Q: What is the target, and where does the binder sit?

A: It is an NYN domain-containing protein from unclassified Candidatus Peregrinibacteria. The site is a mostly helical surface bordered by strands, with hydrophobic residues among charged ones. All structures and binding effects here come from evaluating computer models of the interface, not from measurement.

Q: The target sequence is: MDKKERVYVYIDGGNLYHNLKQTNCSSMKFDFKKFVESFVGERKLEGVRYYIGQIKPIDGDKKSQNLHKHQQILFEKLKKAGFYVVRGHIRQIGKIFTEKGVDVRIGIDLVEGAYEDRYDRAILISSDGDLAPAVEMVTRKGKKVEIVGFEHKPSYSLIQKTNTYHSVKKSDLDKFMPEQT

The starting 93-residue minibinder, our first working design, is: MKIKKKIKKKAIELITKLSKEEFDEFLKYIYNPDDKIKKKYKKGSPLYKALILYEGLGFMGEDDEEGEKKFKEAAKLLEEIEKEEKKKKKKKK

Predicted starting complex, target first:
């Protein structure tokens, strides 16, 4: 009769993209659903939020237009996998776009989810130590937090705020890539 | 940009310490920014500080001049917050 623990997953898409790129793993081929499921296990998955800054195409800039096109394909892939894509605030300063607002939005949504009782446990896939205050706040509200980080870029401030930390090795990412022949 | 990272870190700290009522008002503002809403808040309140720091990180559609003005305002507020925190530590012994 035990009710399964409710889990909500929050993915720092920029952080994950960066780590995939460093391991020559294409985000277009990466199995995000299988990756998330590997941490959720038998628990009840209430939802997955994937946070990323949307690239705006710039008139006359082929590179930005190609990046935007590839990002839109990625968004559709994530939506088909059942992820809610949260597009962060895109700041245009001159001709440069920044996704810094995405980090703060993850923290805001963790806190909102705790207030709204959307989860018993949050799984935060990020190495951003600036999120530690948000993790601390939600644990004070009686929620549990698991952190999924990457071995080559550990976040010690996040480790200090939780007893559950999953360190992903670069070699572990191959499990979520198609076979290369 | 080390100062922009400090603004982000402080913004998250302030946002996570807002009351439920203040947090709900913060959410209303960031989803539908309105200067009239911001002007309602006391200039030193936790909610006002969180809004100013958050805006300094960037909004879509801001031109270069307005974006730089928001960043400078957030940076100035960060300095003021750090000074106030130092004063409180000295009084606490």
């Amino acid at each position: 009769m035990d009710k399964k623990e409710r889990v909500y997953v929050y993915i720092d898409g920029g952080n994950l993209y960066h780590n995939l790129k460093q391991t020559n793993c294409s985000s277009m081929k990466f199995d995000f659903k299988k990756f998330v499921e590997s941490f959720v296990g038998e628990r009840k998955l209430e939802g997955v939020r994937y946070y990323i800054g949307q690239i705006k195409p710039i008139d006359g800039d082929k590179k930005s237009q190609n990046l935007h096109k590839h990002q839109q394909i990625l968004f559709e892939k994530l939506k088909k996998a059942g992820f809610y894509v949260v597009r962060g605030h895109i700041r245009q300063i001159g001709k440069i776009f920044t996704e810094k607002g995405v980090d703060v939005r993850i923290g805001i949504d963790l806190v909102e989810g705790a207030y709204e009782d959307r989860y018993d446990r949050a799984i935060l896939i990020s190495s951003d130590g600036d999120l530690a205050p948000a993790v601390e706040m939600v644990t004070r509200k009686g929620k549990k937090v698991e952190i999924v980080g990457f071995e080559h870029k550990p976040s010690y401030s996040l480790i200090q705020k939780t007893n559950t930390y999953h360190s992903v090795k670069k070699s572990d990412l191959d499990k979520f890539m198609p076979e290369q022949t | 940009m080390k100062i922009k990272k400090k603004i982000k870190k402080k913004a998250i700290e302030l946002i996570t310490k807002l009351s439920k009522e203040e947090f709900d008002e913060f959410l209303k503002y960031i989803y539908n920014p309105d200067d009239k809403i911001k002007k309602k808040y006391k200039k030193g309140s936790p909610l006002y500080k969180a809004l100013i720091l958050y805006e300094g990180l960037g909004f879509m559609g801001e031109d270069d001049e307005e974006g730089e003005k928001k960043f400078k305002e957030a940076a100035k507020l960060l300095e003021e917050i750090e000074k106030e925190e130092k004063k409180k530590k000295k009084k606490k012994k």

How do we tell their residues apart?

A: Every substitution is in the binder. The residues discussed below position 80 are the binder's, and those above it are the target's.

Q: What happens with glycine 56 to phenylalanine and methionine 60 to lysine?

A: Neither original residue touches the target steadily. The mutant is predicted to bind about as tightly, and the working design stays. Phe56 only grazes the target's Thr98 and Lys60 finds no partner. Tyr54 loses its hydrogen bond to the target's His89, which suggests that bond is dispensable.

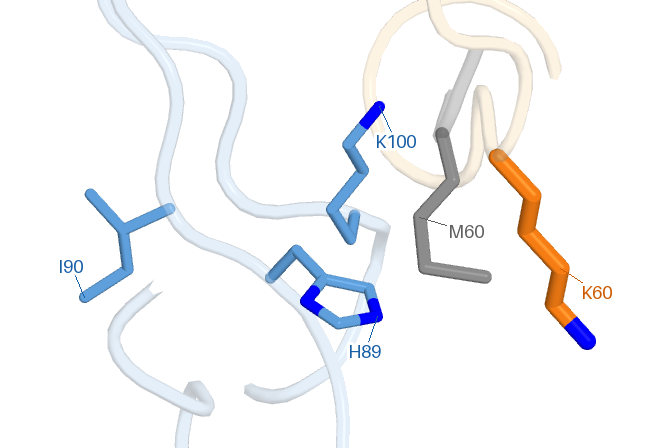
Methionine 60 to lysine near His89, Ile90 and Lys100, with the old side chain gray, the new one orange and target residues blue. These views use one predicted model apiece and draw its polar contacts as dashes; a bond that most other predictions lack is treated as absent in the text.

Q: And lysine 20 to glutamate with tyrosine 54 to phenylalanine?

A: Lys20 rests against the target's Tyr115, while Tyr54 hydrogen-bonds to His89 and lies against Val104 and Ile108. This mutant is predicted to bind much more weakly, with no reliable placement, and is dropped. Either the reversed charge or the missing hydroxyl could be responsible.

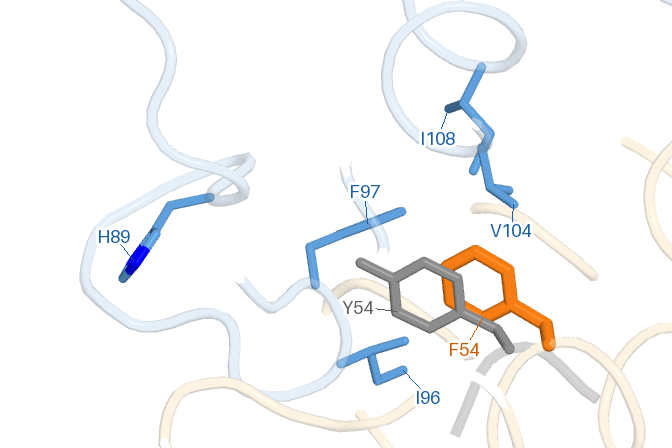
Tyrosine 54 to phenylalanine, with the target's His89, Val104 and Ile108.

Q: What about isoleucine 15 to methionine and phenylalanine 26 to asparagine?

A: Both originals press on the target's Ile108, from the binder's first and second helices. The pair is predicted to bind far more weakly, and its position is uncertain. A flexible chain and a small polar amide probably cover that hydrophobic residue poorly.

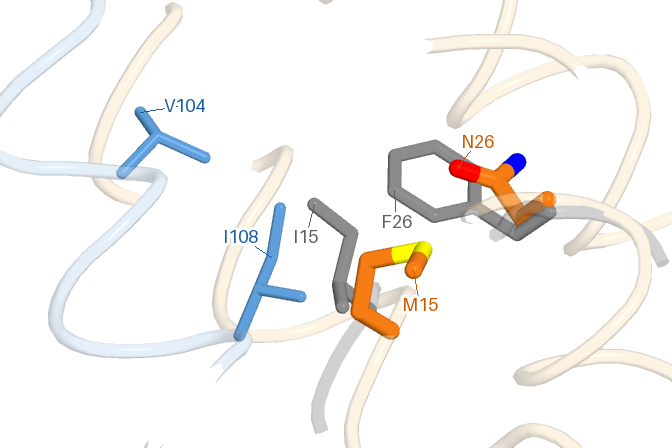
Isoleucine 15 to methionine and phenylalanine 26 to asparagine, laid onto the earlier pose beside the target's Val104 and Ile108.

Q: Suppose we take isoleucine 15 to valine and glutamate 62 to tyrosine?

A: Ile15 meets the target's Ile108, and Glu62, in a loop, has no lasting contact. The mutant is predicted to bind much more weakly, without a dependable pose. Valine, one carbon shorter, may leave a gap, though the loop substitution could also matter.

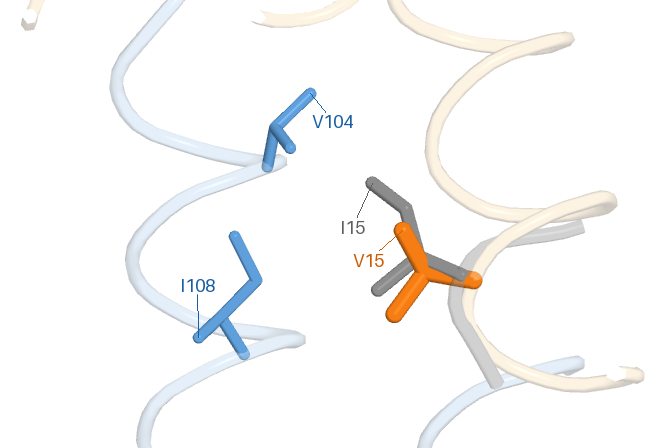
Isoleucine 15 to valine, with the target's Val104 and Ile108.

Q: How do serine 19 to valine and glutamate 68 to aspartate fare?

A: Ser19 just brushes the target's Tyr115, and Glu68 has no steady partner. Together they are predicted to bind more weakly. Neither new residue adds a contact, while Thr16 leaves the target's Met137 and the hydrogen bond to His89 goes. The cause is unclear.

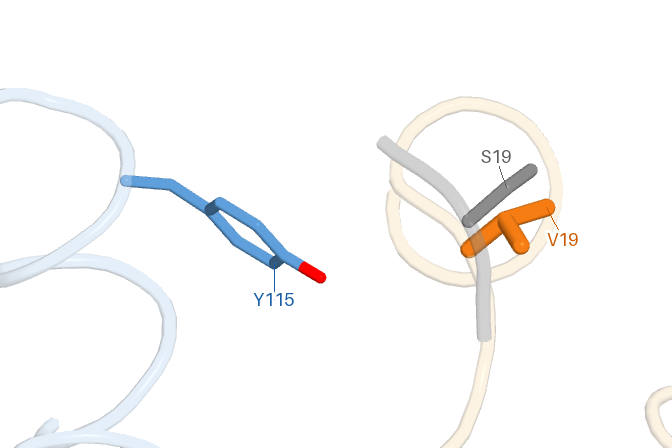
Serine 19 to valine beside the target's Tyr115.

Q: What of tyrosine 54 to leucine with leucine 57 to alanine?

A: Both sit in the fourth helix, Tyr54 against the target's His89, Val104 and Ile108, and Leu57 lightly touching Lys100 and Val104. This version is predicted to bind far more weakly and cannot be placed with confidence. Shrinking both side chains plausibly strips hydrophobic cover from Val104.

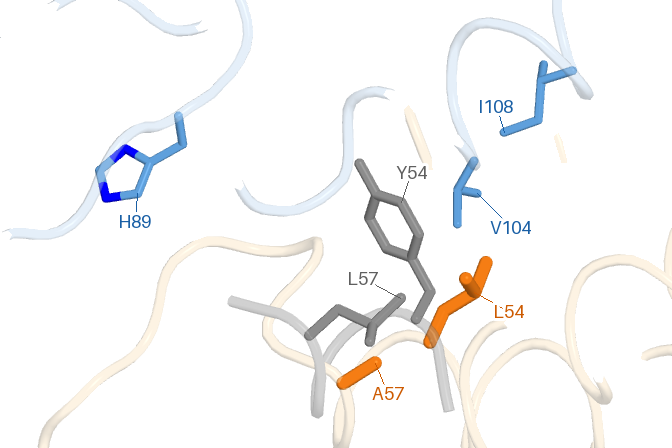
Tyrosine 54 to leucine and leucine 57 to alanine, with the target's His89, Val104 and Ile108.

Q: And lysine 9 to arginine with serine 19 to phenylalanine?

A: Lys9 lies against the target's Asp130, and Ser19 skims Tyr115. The mutant is predicted to bind more weakly. Arg9 forms a salt bridge with Asp130, but Phe19 still hardly reaches Tyr115. The binder shifts, Tyr54 leaves His89, and Lys20 pairs with the target's Glu116 while Asp24 comes close to that same acid. The rearrangement may cost more than the new salt bridges repay.

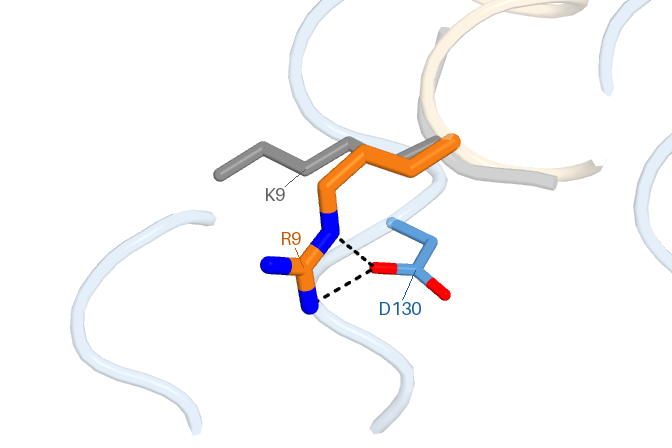
Lysine 9 to arginine beside the target's Asp130.

Q: What follows from leucine 57 to lysine and phenylalanine 71 to methionine?

A: Leu57 grazes the target's Lys100 and Val104, and Phe71 has no steady contact. The mutant is predicted to bind much more weakly, with no trustworthy pose. Lysine would bring positive charge near Lys100, and losing the ring might loosen the binder's own fold.

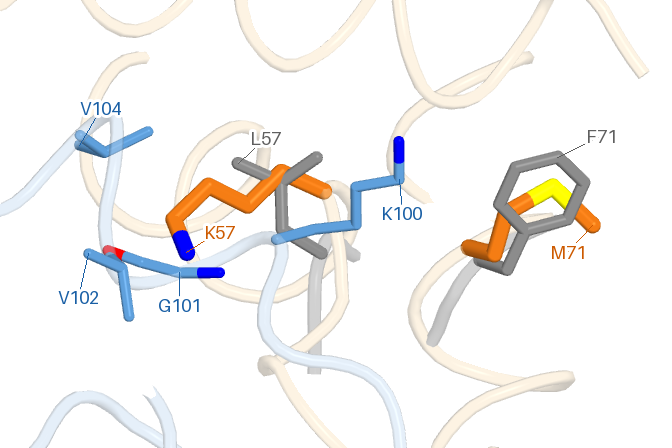
Leucine 57 to lysine and phenylalanine 71 to methionine, laid onto the earlier pose near the target's Lys100, Gly101, Val102 and Val104.

Q: Take phenylalanine 23 to aspartate, phenylalanine 26 to isoleucine, tyrosine 54 to serine and glutamate 62 to tryptophan. What then?

A: Phe23 spans the target's Ile108, Val111, Glu112 and Tyr115. Phe26 and Tyr54 also meet Ile108, while Glu62 is free. The combination is predicted to bind far more weakly, its placement unresolved. Three rings vanish from around Ile108 and an acid may face Glu112, but the blame cannot be divided.

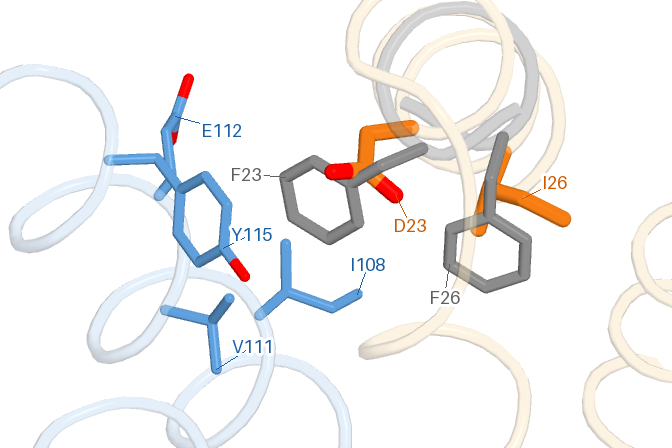
Phenylalanine 23 to aspartate and phenylalanine 26 to isoleucine, with the target's Ile108, Val111, Glu112 and Tyr115.

Q: What about glutamate 13 to glutamine and isoleucine 30 to leucine?

A: Glu13 rests on the target's Pro133, and Ile30 only brushes His89 and Ile108. This mutant is predicted to bind more tightly and becomes the working design. Gln13 keeps the Pro133 contact, and Leu30 settles against Ile108. Tyr31 switches its hydrogen bond from the target's Arg105 to Glu112, and Tyr54 loses its bond to His89. Leucine may fit better, or removing an acid near Asp130 may help.

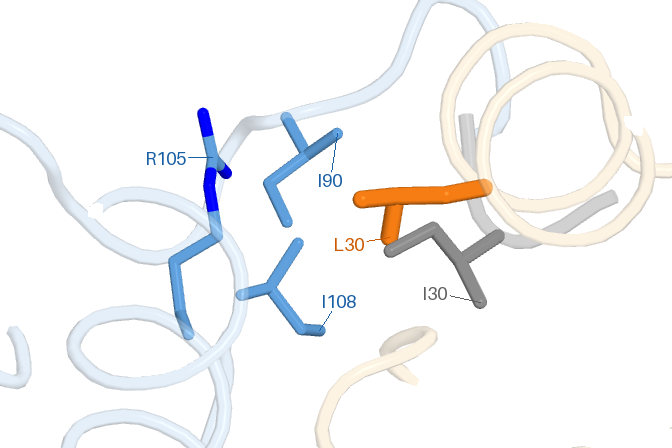
Isoleucine 30 to leucine, with the target's Ile90, Arg105 and Ile108.

Q: From there, what do lysine 9 to histidine and glutamate 62 to aspartate do?

A: Lys9 contacts the target's Asp130, and Glu62 still has no steady partner. The pair is predicted to bind much more weakly. His9 scarcely reaches Asp130, Asp62 gains nothing, and Asp24 approaches the target's Glu116. Shorter and mostly neutral, histidine probably complements Asp130 less well.

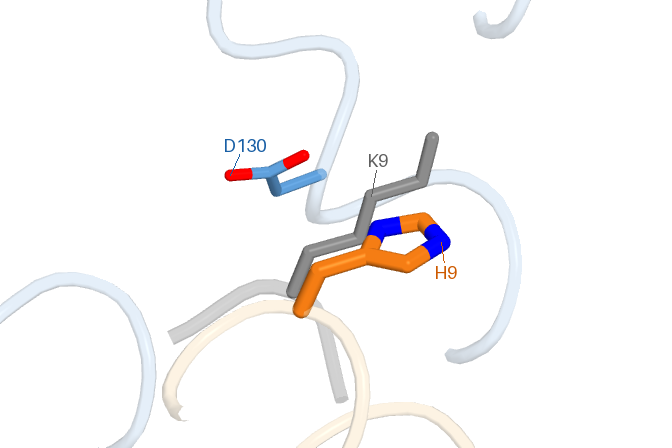
Lysine 9 to histidine beside the target's Asp130.

Q: And lysine 4 to valine with phenylalanine 59 to leucine?

A: Lys4 grazes the target's Lys100, while Phe59, in a loop, lies on Gly101, Val102 and Arg105. The mutant is predicted to bind more tightly, so both substitutions join the working design. Val4 meets Thr98, and Leu59 keeps Gly101 and Val102. Glu62 gains a salt bridge to Arg91 and Phe71 reaches Ile93, though Lys5 loses its bridge to Asp130. Less repulsion near Lys100 or a closer loop fit could explain the gain.

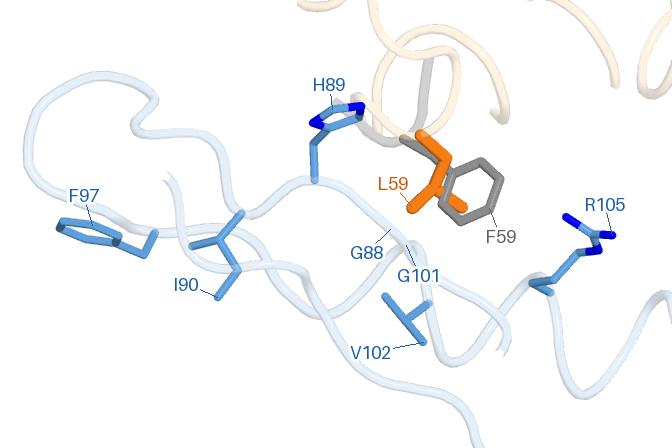
Phenylalanine 59 to leucine, with the target's Gly101, Val102 and Arg105.

Q: What happens with leucine 18 to valine, leucine 27 to tryptophan, tyrosine 31 to valine and aspartate 63 to tryptophan?

A: Leu18 skims the target's Tyr115, Leu27 rests on Glu112, Tyr31 hydrogen-bonds to Glu112, and the Asp63 backbone bonds to Arg91. This set is predicted to bind far more weakly, with no reliable pose. Valine cannot supply Tyr31's hydrogen bond, and the tryptophans may crowd the interface.

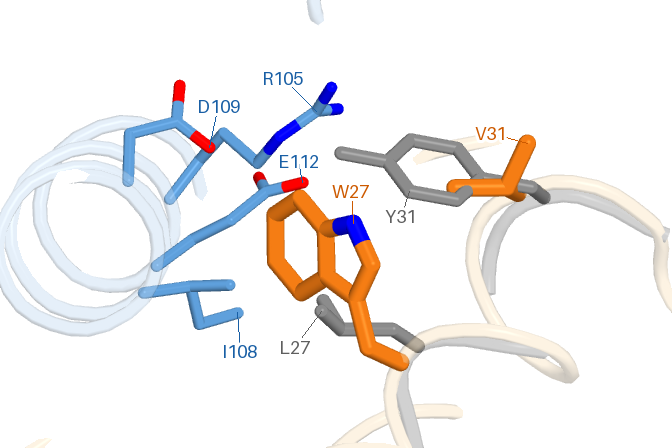
Leucine 27 to tryptophan and tyrosine 31 to valine, laid onto the earlier pose near the target's Arg105, Ile108 and Glu112.

Q: How does tyrosine 54 to phenylalanine fare with glutamate 68 to lysine?

A: Tyr54 now lies on the target's Val104 and Ile108, and Glu68 brushes Ile93. The mutant is predicted to bind much more weakly. Phe54 keeps both contacts and adds Ile96 and Phe97, while Lys68 has none. The binder shifts, separating Ile12 from Asp130 and Leu59 from Gly101. The hydroxyl may help set the pose even without bonding to His89, but the charge reversal is also a suspect.

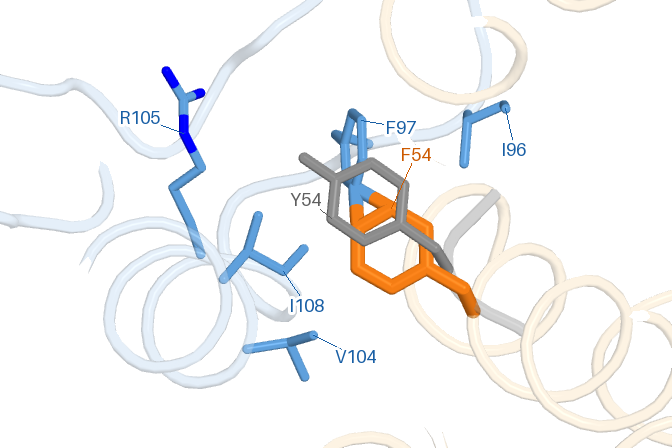
Tyrosine 54 to phenylalanine, with the target's Ile96, Phe97, Val104 and Ile108.

Q: What of lysine 9 to glutamate, isoleucine 15 to alanine, leucine 30 to isoleucine and leucine 59 to phenylalanine?

A: Lys9 touches the target's Asp130, Ile15 and Leu30 meet Ile108, and Leu59 covers Gly101 and Val102. The result is predicted to bind far more weakly, and its position is uncertain. Besides undoing two adopted substitutions, it probably sets an acid against Asp130 and opens a cavity beside Ile108.

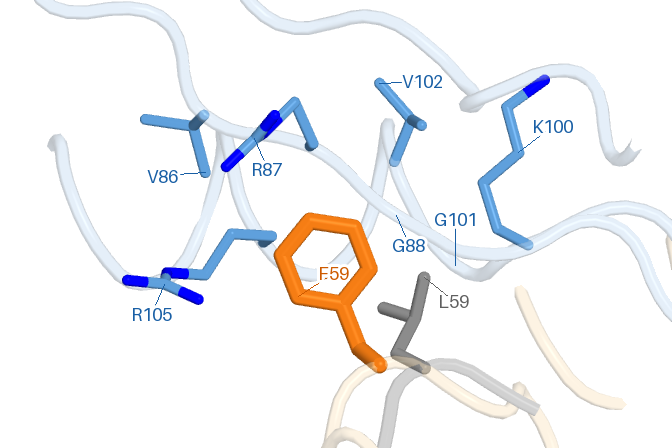
Leucine 59 to phenylalanine, with the target's Gly101, Val102 and Arg105.

Q: And lysine 2 to serine, lysine 5 to aspartate, aspartate 34 to serine and phenylalanine 71 to tyrosine?

A: Lys2 and Asp34 have no steady contacts, Lys5 grazes the target's Asp130, and Phe71 rests on Ile93. This mutant is predicted to bind more tightly and becomes the working design. Asp5 forms a salt bridge with Lys100, which Leu57 now contacts too. Tyr71 stays on Ile93, and the serines remain free. The new charge pair is a plausible contributor, though it is not tested alone.

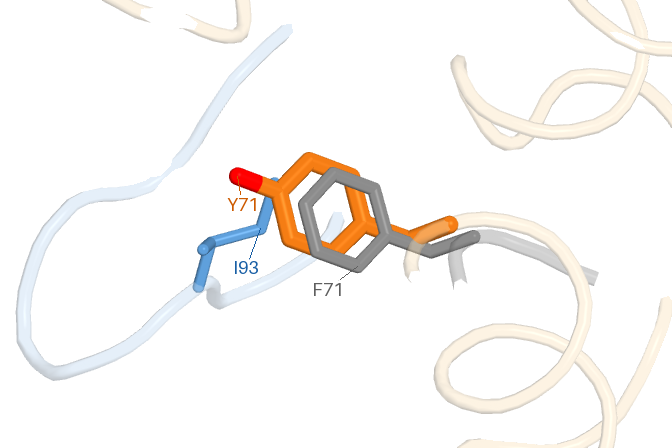
Phenylalanine 71 to tyrosine beside the target's Ile93.

Q: What about leucine 27 to lysine and aspartate 63 to proline?

A: Leu27 lies against the target's Glu112, and Asp63 now only brushes Arg91. The pair is predicted to bind more weakly and is dropped. Lys27 makes a salt bridge with Glu112, but the binder shifts, Tyr31 loses its bond to that glutamate, and Tyr71 leaves Ile93. Lysine may displace Tyr31, or proline may distort the loop.

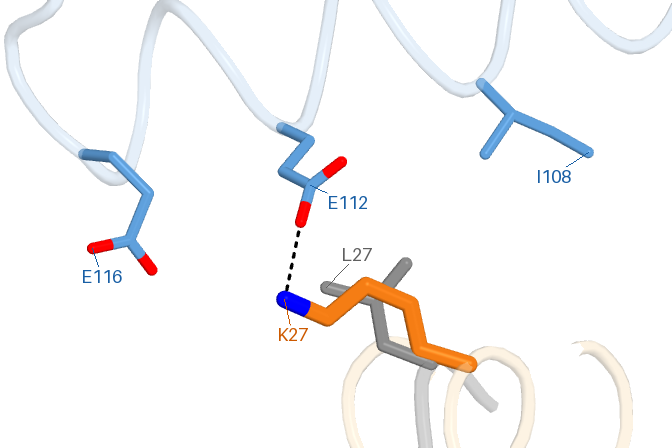
Leucine 27 to lysine, with the target's Ile108, Glu112 and Glu116.

Q: Which design comes out best overall?

A: The one combining Ser2, Val4, Asp5, Gln13, Leu30, Ser34, Leu59 and Tyr71. It is predicted to bind much more tightly than the start, with a confidently modelled interface. Its sequence is: MSIVDKIKKKAIQLITKLSKEEFDEFLKYLYNPSDKIKKKYKKGSPLYKALILYEGLGLMGEDDEEGEKKYKEAAKLLEEIEKEEKKKKKKKK

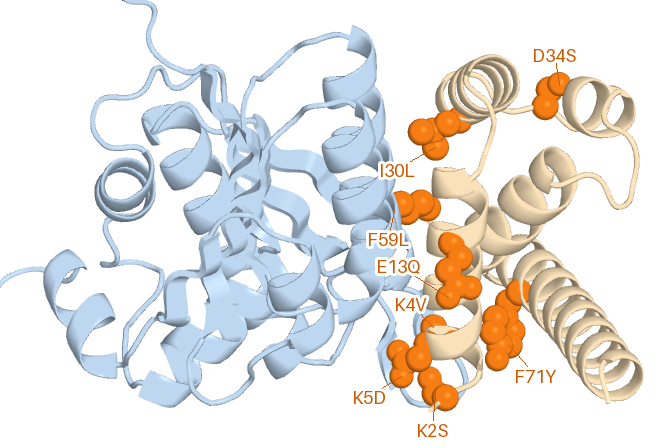
The final complex, with the target pale blue, the binder pale orange and side chains that differ from the start as orange spheres.

Q: So what does this target want from a binder?

A: The predictions favor close hydrophobic cover of the target's Val104 and Ile108, supplied by the binder's Ile12, Ile15, Phe23, Phe26, Leu30, Tyr54 and Leu57. Leu59 extends that cover to Gly101 and Val102, and the ring of Tyr71 to Ile93. At the edges they favor matched polar groups: Lys8 against the target's Asp103, Asp128 and Asp130, Lys9 beside Asp130, Asp5 opposite Lys100, and Tyr31 bonded to Glu112.

They disfavor smaller or polar residues in the hydrophobic patch, and every mutant replacing Lys9, Ile15 or Tyr54 is predicted to bind more weakly. Extra salt bridges that come with a shifted pose do not pay off in these models. Since substitutions always come in groups, the evidence supports these patterns more firmly than any single choice.